Designing a nanobody against a Vibrio YqcC-like domain

This site on a YqcC-like domain-containing protein from Vibrio poses a problem of mixed chemistry. Aromatic and aliphatic side chains lie beside charged arginines and loops with exposed backbone, so a binder has to cover oily surface without stranding polar groups away from water.

The target sequence is: MSRTLQLHCVLQQLEAELRRCQLWQSQPPSAQALSSQEPFAIDTLAPHEWLQWVFMPRMLALIEAEAPLPRGFALTPYFEEVWKDTPSHQPLLVLVMDIDRVCA

The starting binder, a nanobody of 124 residues, is: QVQLQESGGGLVQPGGSLRLSCAASGFTVSDYSMSWVRQAPGEGREWVSGIMTELGIVDYADSVKGRFTIARDNVKNTLYLLMDSLKSDDTAVYYCAKNGNPYELRNLETFDSWGQGTQVTVSS

Structure prediction before any mutation:
Amino acid sequence: MSRTLQLHCVLQQLEAELRRCQLWQSQPPSAQALSSQEPFAIDTLAPHEWLQWVFMPRMLALIEAEAPLPRGFALTPYFEEVWKDTPSHQPLLVLVMDIDRVCA
Amino acid sequence: QVQLQESGGGLVQPGGSLRLSCAASGFTVSDYSMSWVRQAPGEGREWVSGIMTELGIVDYADSVKGRFTIARDNVKNTLYLLMDSLKSDDTAVYYCAKNGNPYELRNLETFDSWGQGTQVTVSS
Repeated sequence: MSRTLQLHCVLQQLEAELRRCQLWQSQPPSAQALSSQEPFAIDTLAPHEWLQWVFMPRMLALIEAEAPLPRGFALTPYFEEVWKDTPSHQPLLVLVMDIDRVCA
Repeated sequence: QVQLQESGGGLVQPGGSLRLSCAASGFTVSDYSMSWVRQAPGEGREWVSGIMTELGIVDYADSVKGRFTIARDNVKNTLYLLMDSLKSDDTAVYYCAKNGNPYELRNLETFDSWGQGTQVTVSS
């Protein structure tokens, strides 16, 4: 399975898990919140909001455009820290780890 | 005429702190992936930290996680590296670098602009 297909599959699982955890939102954050210049939009978005409204749309847009996928980054350290006291989010963290593995 | 100029290096005791600055001109730092890379005497270049602007994330080498913080000031067009809990192993020339490939962060071959470096020396 190609890297692009693997990533697309992980992103589909991530959406499903965000919905199962009742974290998937129907209304986007404000345009101001989405325009954050801080890494992970840490000043304006919750971690799950950054996944749904920033990371996943950008990666899906690259997949649809058949553009090169970003490589050599890690999301796990951030999500491990922000979810360290939230055991119900462990399945989401596993999927974040899968993203790092596919994009390594 | 892309230019990067580092400053803020110096001599510091183990456990000390420094803030490095990289003033950029000829391009906007928030449009590119930007990194700090260091080179210890007699060693190759080691990627330290970077901002991958395309994804809006930061990342760090394992050797500096929890001790170093990368930051960016878009008004001043300046990249920073805040270094805490410095160790002798951190002694190196620190370079600011611009990545010409927006989808790469750590690949030294894709860096297209480098500063002249600033010396950091950690000695007891």

All structures and binding effects here are computed, and would need confirming by experiment. Numbering is sequential along each chain and follows no antibody scheme.

At the start, the binder's CDR2 lies against target Pro39, Phe40, Trp50, Phe55, Pro70, Phe73 and Leu75. Its CDR3 meets target Leu62, Pro70 and Arg71, while its framework residues Arg72 and Asn74 hydrogen-bond to target Gln37. Each variant is made from the incumbent, the best design so far, and compared with it.

The first variant combines S33D in CDR1 with N101S in CDR3, where neither original residue has a lasting target contact. If the binder is edited this way, it is predicted to bind less strongly. The new residues also stay clear of the target. Elsewhere, binder Leu55 trades target Phe73 for Arg58, and binder Asp59 and Arg106 reach target Phe73 and Gly72, respectively. These shifts do not explain the loss, and neither mutation can be singled out.

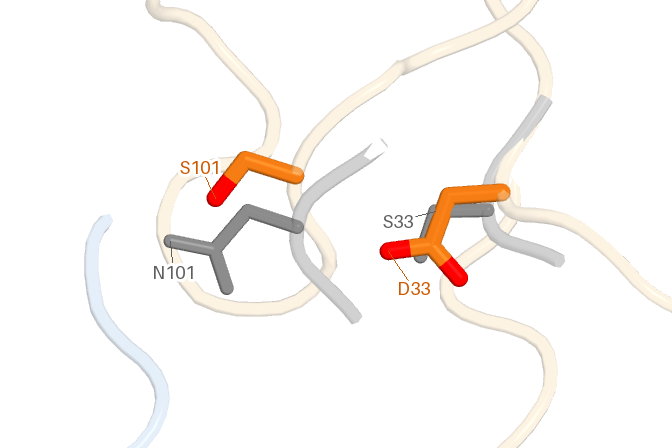
S33D and N101S are shown with old side chains gray and new ones orange; target residues, blue in close-ups, are too distant to be drawn here. These views use one predicted model apiece and draw its polar contacts as dashes; some don't hold up in repeat predictions, and the text doesn't count them.

E54D shortens an acidic CDR2 residue whose backbone hydrogen-bonds to target Arg58. Carrying it, the binder is essentially unchanged in predicted binding, and the incumbent stays. Asp54 forms a salt bridge with that arginine, while binder Leu55 moves from target Pro70 and Phe73 to Val54 and Arg58. The charge pair may only offset what the rearrangement costs.

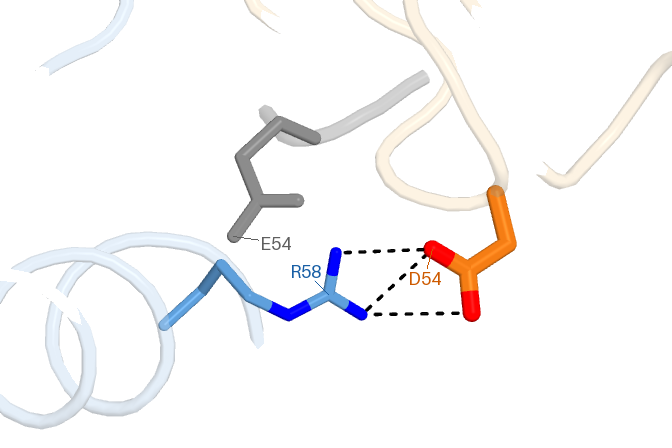
E54D is shown beside target Arg58, with the old binder laid onto the new pose.

I57M alters the CDR2 residue nestled among target Phe40, Trp50, Phe73 and Leu75. With this mutation, computed binding comes out weaker than for the incumbent. The variant cannot be placed reliably on the target. Methionine is also hydrophobic, so this largely aromatic patch probably prefers the stiffer, branched shape of isoleucine.

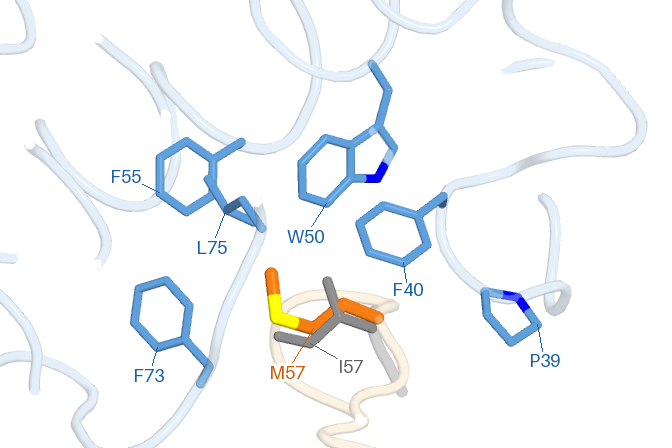
I57M is shown among target Phe40, Trp50, Phe55, Phe73 and Leu75.

M52I puts a branched side chain where CDR2 Met52 rests against target Pro70 and Phe73. The substitution is about neutral for predicted affinity and is not kept. Ile52 retains only the Phe73 contact. Binder Leu55 leaves target Pro70 and Phe73 for Trp50 and Arg58, and binder Tyr103 gains a hydrogen bond to that arginine, so gains and losses plausibly balance.

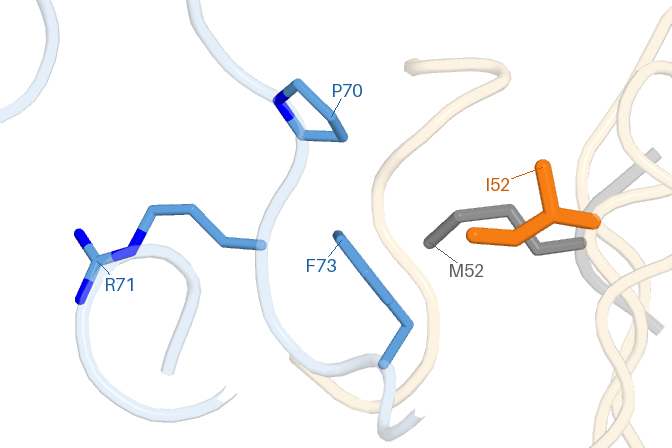
M52I is shown near target Pro70, Arg71 and Phe73.

M52S replaces the same methionine, against target Pro70 and Phe73, with a small polar residue. Swapped into the incumbent, it impairs modelled binding, and no dependable bound structure emerges. Since isoleucine is tolerated and serine is not, the position seems to need some nonpolar bulk.

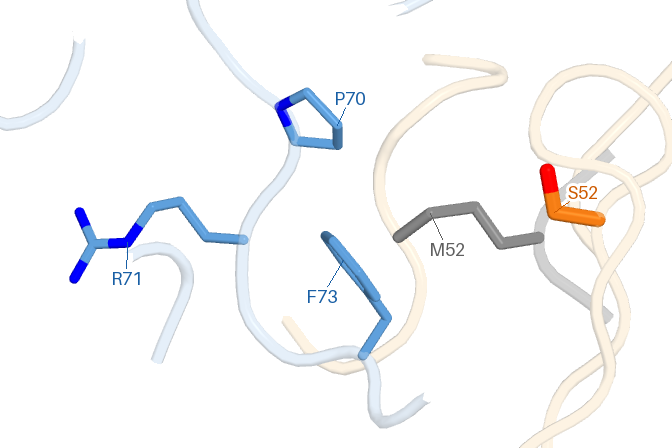
M52S is shown near target Pro70, Arg71 and Phe73.

G56F adds an aromatic ring to the CDR2 glycine that shares a backbone hydrogen bond with target Phe40. If the binder takes this mutation, it is expected to bind far less strongly. Its placement becomes uncertain. Glycine allows two backbones to approach closely, and a ring likely crowds that approach or distorts the loop.

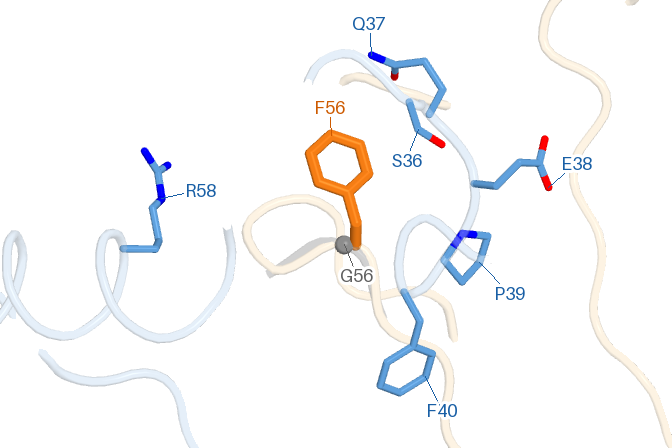
G56F is shown with the target's Ser36 to Phe40 segment and Arg58.

I57F and Y103V come together. Binder Ile57 contacts target Phe40, Trp50, Phe73 and Leu75, while CDR3 Tyr103 lies on target Leu62 and Pro70 and pairs with the backbone of Arg71. Carrying both, the binder is severely impaired in predicted binding. There is no trustworthy geometry to inspect. Phenylalanine may overfill the space that isoleucine occupies, but the two effects cannot be separated.

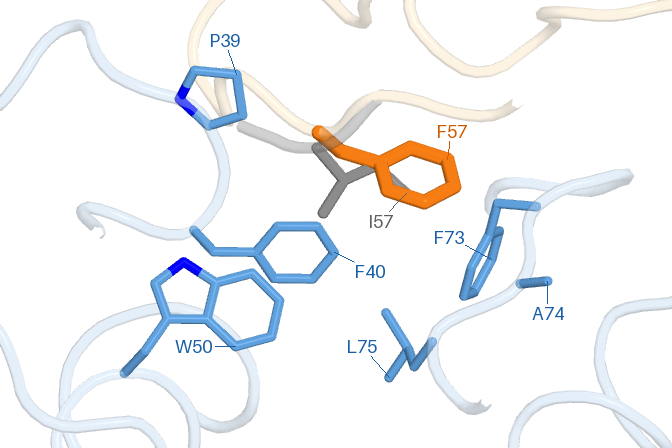
I57F is shown among target Phe40, Trp50, Phe73 and Leu75, with the variant laid onto the earlier design's pose.

G56W and R106L change the glycine bonded to target Phe40 and a CDR3 arginine that only grazes target Gly72. With this pair, modelled binding comes out much weaker than for the incumbent, and the complex is poorly defined. Crowding by tryptophan would agree with the G56F result, although losing the arginine may also contribute.

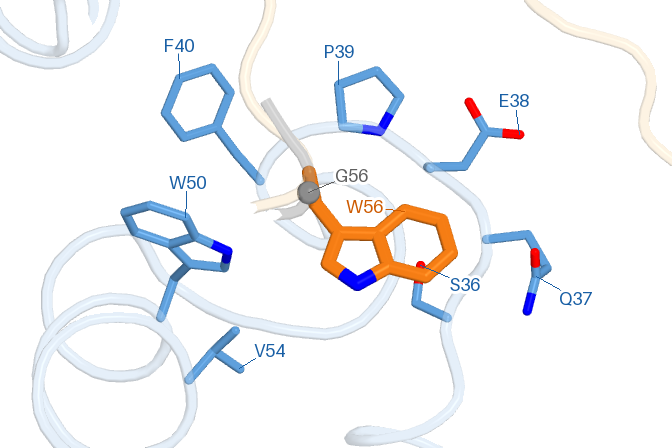
G56W is shown with the target's Ser36 to Phe40 segment, Trp50 and Val54.

M34V shrinks a CDR1 residue that makes no persistent contact with the target. The substitution leaves computed affinity about the same, and the incumbent stands. Val34 likewise sits outside the interface, which probably explains the tolerance, even though binder Met52 slips off target Pro70.

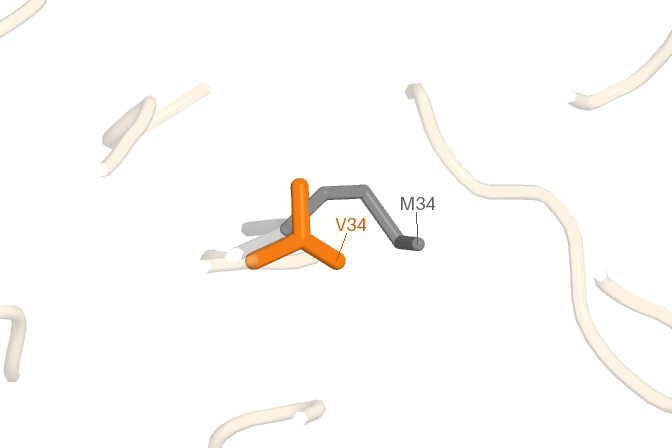
M34V is shown with no target residue close enough to draw.

Y103T removes the CDR3 ring that covers target Leu62 and Pro70, at a residue whose backbone bonds to target Arg71. Swapped into the incumbent, it does not appreciably alter predicted binding and is not adopted. Thr103 keeps the backbone bond and contacts target Pro68 and Leu69 instead. This suggests that the main chain matters more here than the ring.

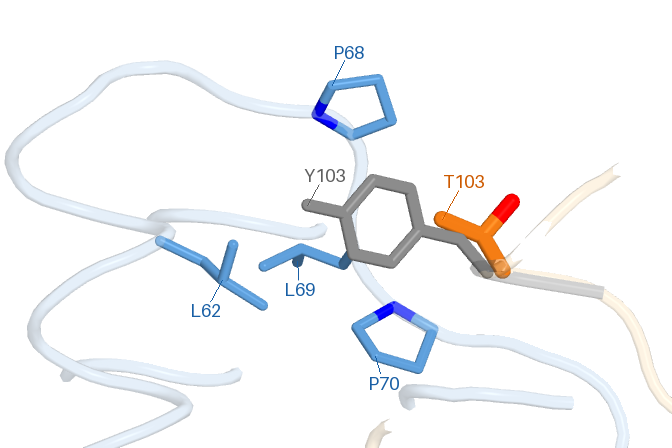
Y103T is shown beside target Leu62, Pro68, Leu69 and Pro70.

L105D introduces a negative charge at a CDR3 leucine that brushes target Arg71 and Gly72. If the binder is changed in this way, it is predicted to bind far more weakly. No reliable arrangement of the two proteins is found. Despite the nearby arginine, a carboxylate may be costly to strip of water against the target's backbone, or it may reshape CDR3.

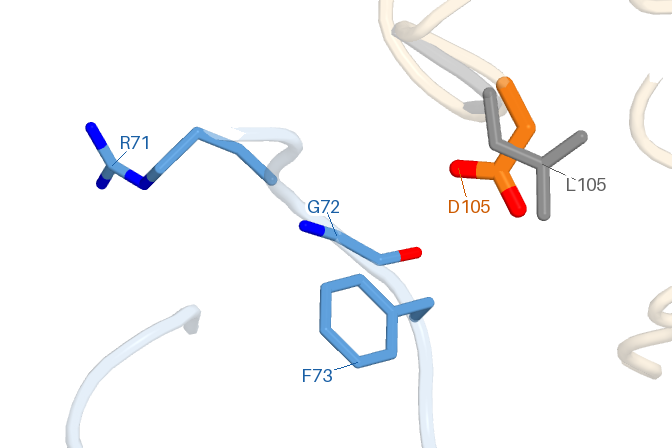
L105D is shown near target Arg71, Gly72 and Phe73, with the variant laid onto the earlier design's pose.

I57L and L105A move the branch point of the side chain facing target Phe40, Trp50, Phe73 and Leu75, and trim the leucine beside target Arg71 and Gly72. Carrying them, the binder is greatly impaired in computed binding, and its contacts cannot be assigned with confidence. Both positions are sensitive to other single mutations, so either change could be responsible.

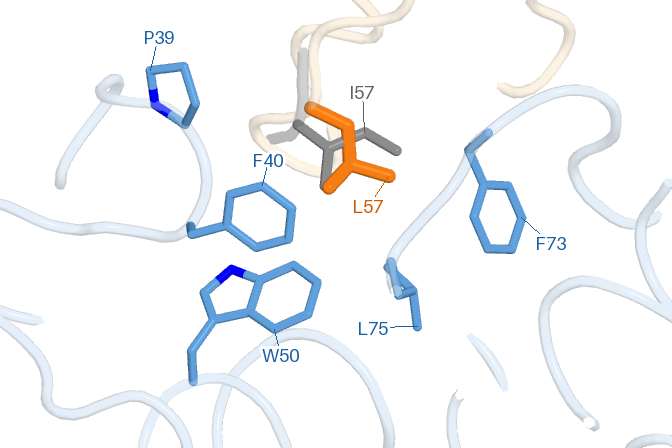
I57L is shown among target Pro39, Phe40, Trp50, Phe73 and Leu75.

V29F and S33N enlarge two CDR1 residues, neither in steady contact with the target. With both, predicted binding comes out stronger, and this variant becomes the incumbent. Phe29 and Asn33 remain off the interface, and the new contacts appear in CDR3. Binder Tyr103 reaches target Leu69, binder Leu105 settles against target Gly72, and binder Arg106 hydrogen-bonds to that glycine's backbone. CDR1 may be helping to position the neighboring loop, though neither mutation can take the credit alone.

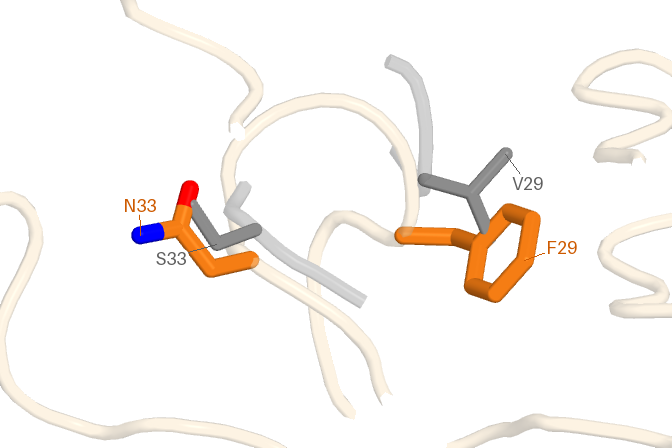
V29F and S33N are shown with no target residue near enough to appear.

E104W puts a large aromatic group on a CDR3 glutamate that has only glancing contact with target Arg71. The substitution reduces expected affinity. Trp104 lies against target Arg71 and Gly72, but binder Tyr103 loses target Pro70 and binder Leu105 loses target Gly72. The ring seems to gain its contacts at its neighbors' expense, and it also removes a negative charge near the arginine.

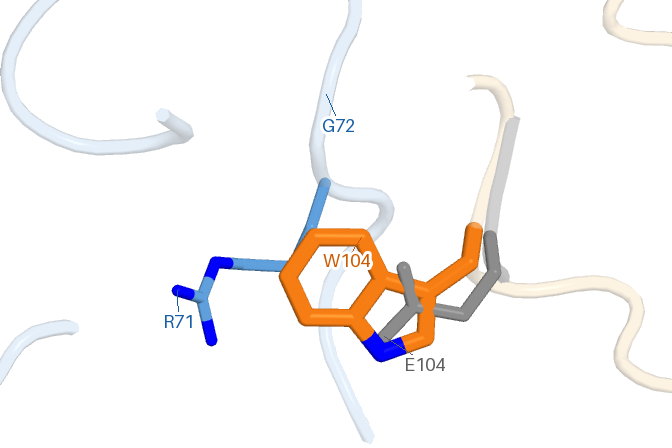
E104W is shown beside target Arg71 and Gly72.

R106F replaces the CDR3 arginine that now rests on target Gly72 and hydrogen-bonds to its backbone. Introduced into the incumbent, it sharply impairs predicted binding and leaves the bound geometry in doubt. A phenyl ring cannot donate a hydrogen bond to a backbone carbonyl, which is a likely cause. The earlier variant containing R106L is consistent with a need for arginine's polar end.

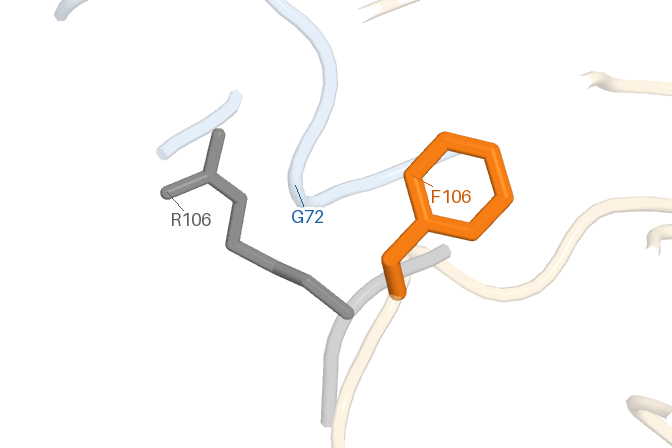
R106F is shown near target Gly72, with the variant laid onto the earlier design's pose.

D59F changes a CDR2 aspartate that, in the incumbent, touches target Ala74 and hydrogen-bonds to its backbone. If the binder receives this mutation, it is predicted to bind more strongly, so D59F is carried forward with V29F and S33N. Phe59 spreads across target Gly72, Phe73 and Ala74, while binder Tyr103 gives up target Leu69. Covering more of this loop apparently outweighs a hydrogen bond that water could also supply.

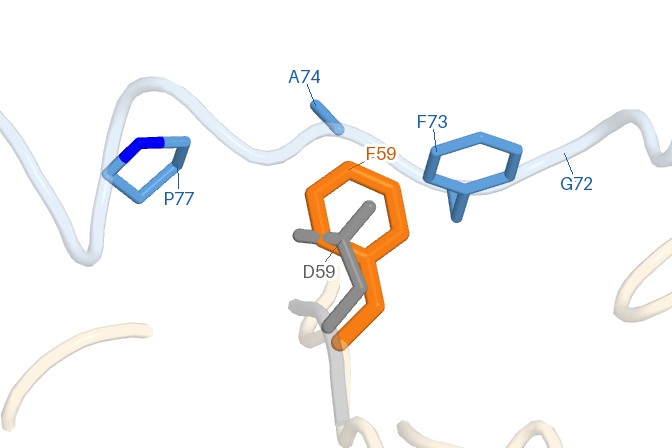
D59F is shown with target Gly72, Phe73, Ala74 and Pro77.

E54L removes the charge from the CDR2 glutamate, which in the current incumbent forms a salt bridge with target Arg58. The substitution greatly enhances modelled affinity and gives a new incumbent. Leu54 hydrogen-bonds to that arginine through its backbone and lays its side chain on target Leu62 and Pro70. Binder Tyr103 shifts from target Pro70 to Ala67, binder Arg106 gains packing against target Gly72, and binder Met52 loses target Phe73. Together with the neutral E54D result, this suggests that covering the nonpolar patch is worth more than pairing with the nearby charge.

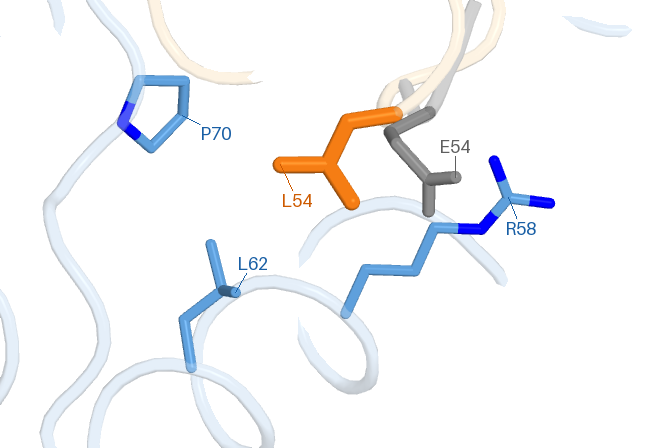
E54L is shown with target Arg58, Leu62 and Pro70.

E104I places a branched hydrocarbon at the CDR3 glutamate that skims target Arg71. Swapped into the incumbent, it weakens computed binding by a wide margin, and no credible docked structure results. Both hydrophobic replacements at this position fare badly, so the glutamate may provide electrostatic attraction or support the loop's shape despite its scant contact.

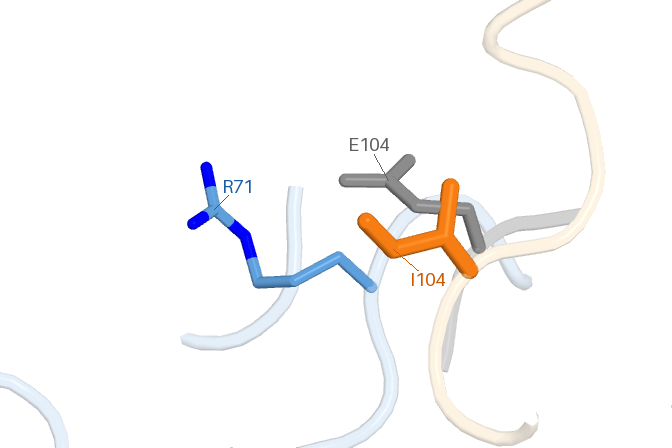
E104I is shown beside target Arg71.

G56A and V58N add a methyl group to the glycine bonded to target Phe40 and put an amide in place of the CDR2 valine lying on target Pro39. Carrying the pair, the binder is impaired in predicted binding, and the incumbent stays. Both contacts survive, and binder Leu55 adds one with target Met59, so the contacts do not account for the decline. Backbone strain at Ala56 and a poorer match of Asn58 to the proline ring are both possible.

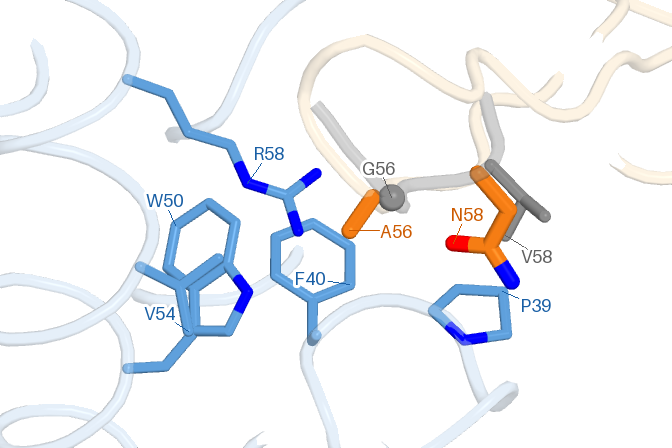
G56A and V58N are shown with target Pro39, Phe40, Trp50, Val54 and Arg58.

The best design overall carries V29F, S33N, E54L and D59F. It is predicted to bind far more strongly than the starting nanobody, with a confidently modelled interface.

Its sequence is: QVQLQESGGGLVQPGGSLRLSCAASGFTFSDYNMSWVRQAPGEGREWVSGIMTLLGIVFYADSVKGRFTIARDNVKNTLYLLMDSLKSDDTAVYYCAKNGNPYELRNLETFDSWGQGTQVTVSS

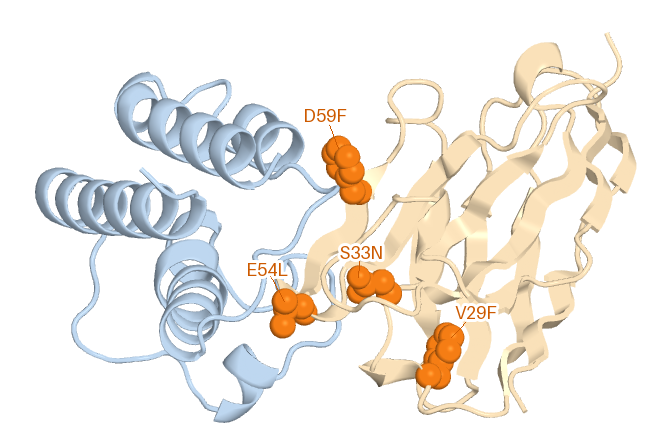
The whole final complex is shown with the target pale blue, the binder pale orange and the side chains that differ from the start as orange spheres.

The predictions favor a largely hydrophobic CDR2 with closely fitted shapes. Binder Leu54 covers target Leu62 and Pro70, binder Ile57 fits among target Phe40, Trp50 and Phe73, and binder Phe59 lies along target Gly72 to Ala74. Binder position 52 accepts methionine or isoleucine, and position 56 does best as glycine, bonded to the backbone of target Phe40. Binder Leu55 and Val58 add nonpolar contacts, though neither is tested alone.

In CDR3, the predictions favor hydrogen bonds to the target's backbone, from binder positions 103 and 105 to target Arg71 and from binder Arg106 to target Gly72. Within the binder, position 103 tolerates tyrosine or threonine, while Glu104, Leu105 and the CDR1 pair Phe29 and Asn33 are worth keeping. The changes to avoid are serine at 52, bulk at 56, departures from isoleucine at 57, negative charge at 105, and hydrophobic replacements at 104 or 106.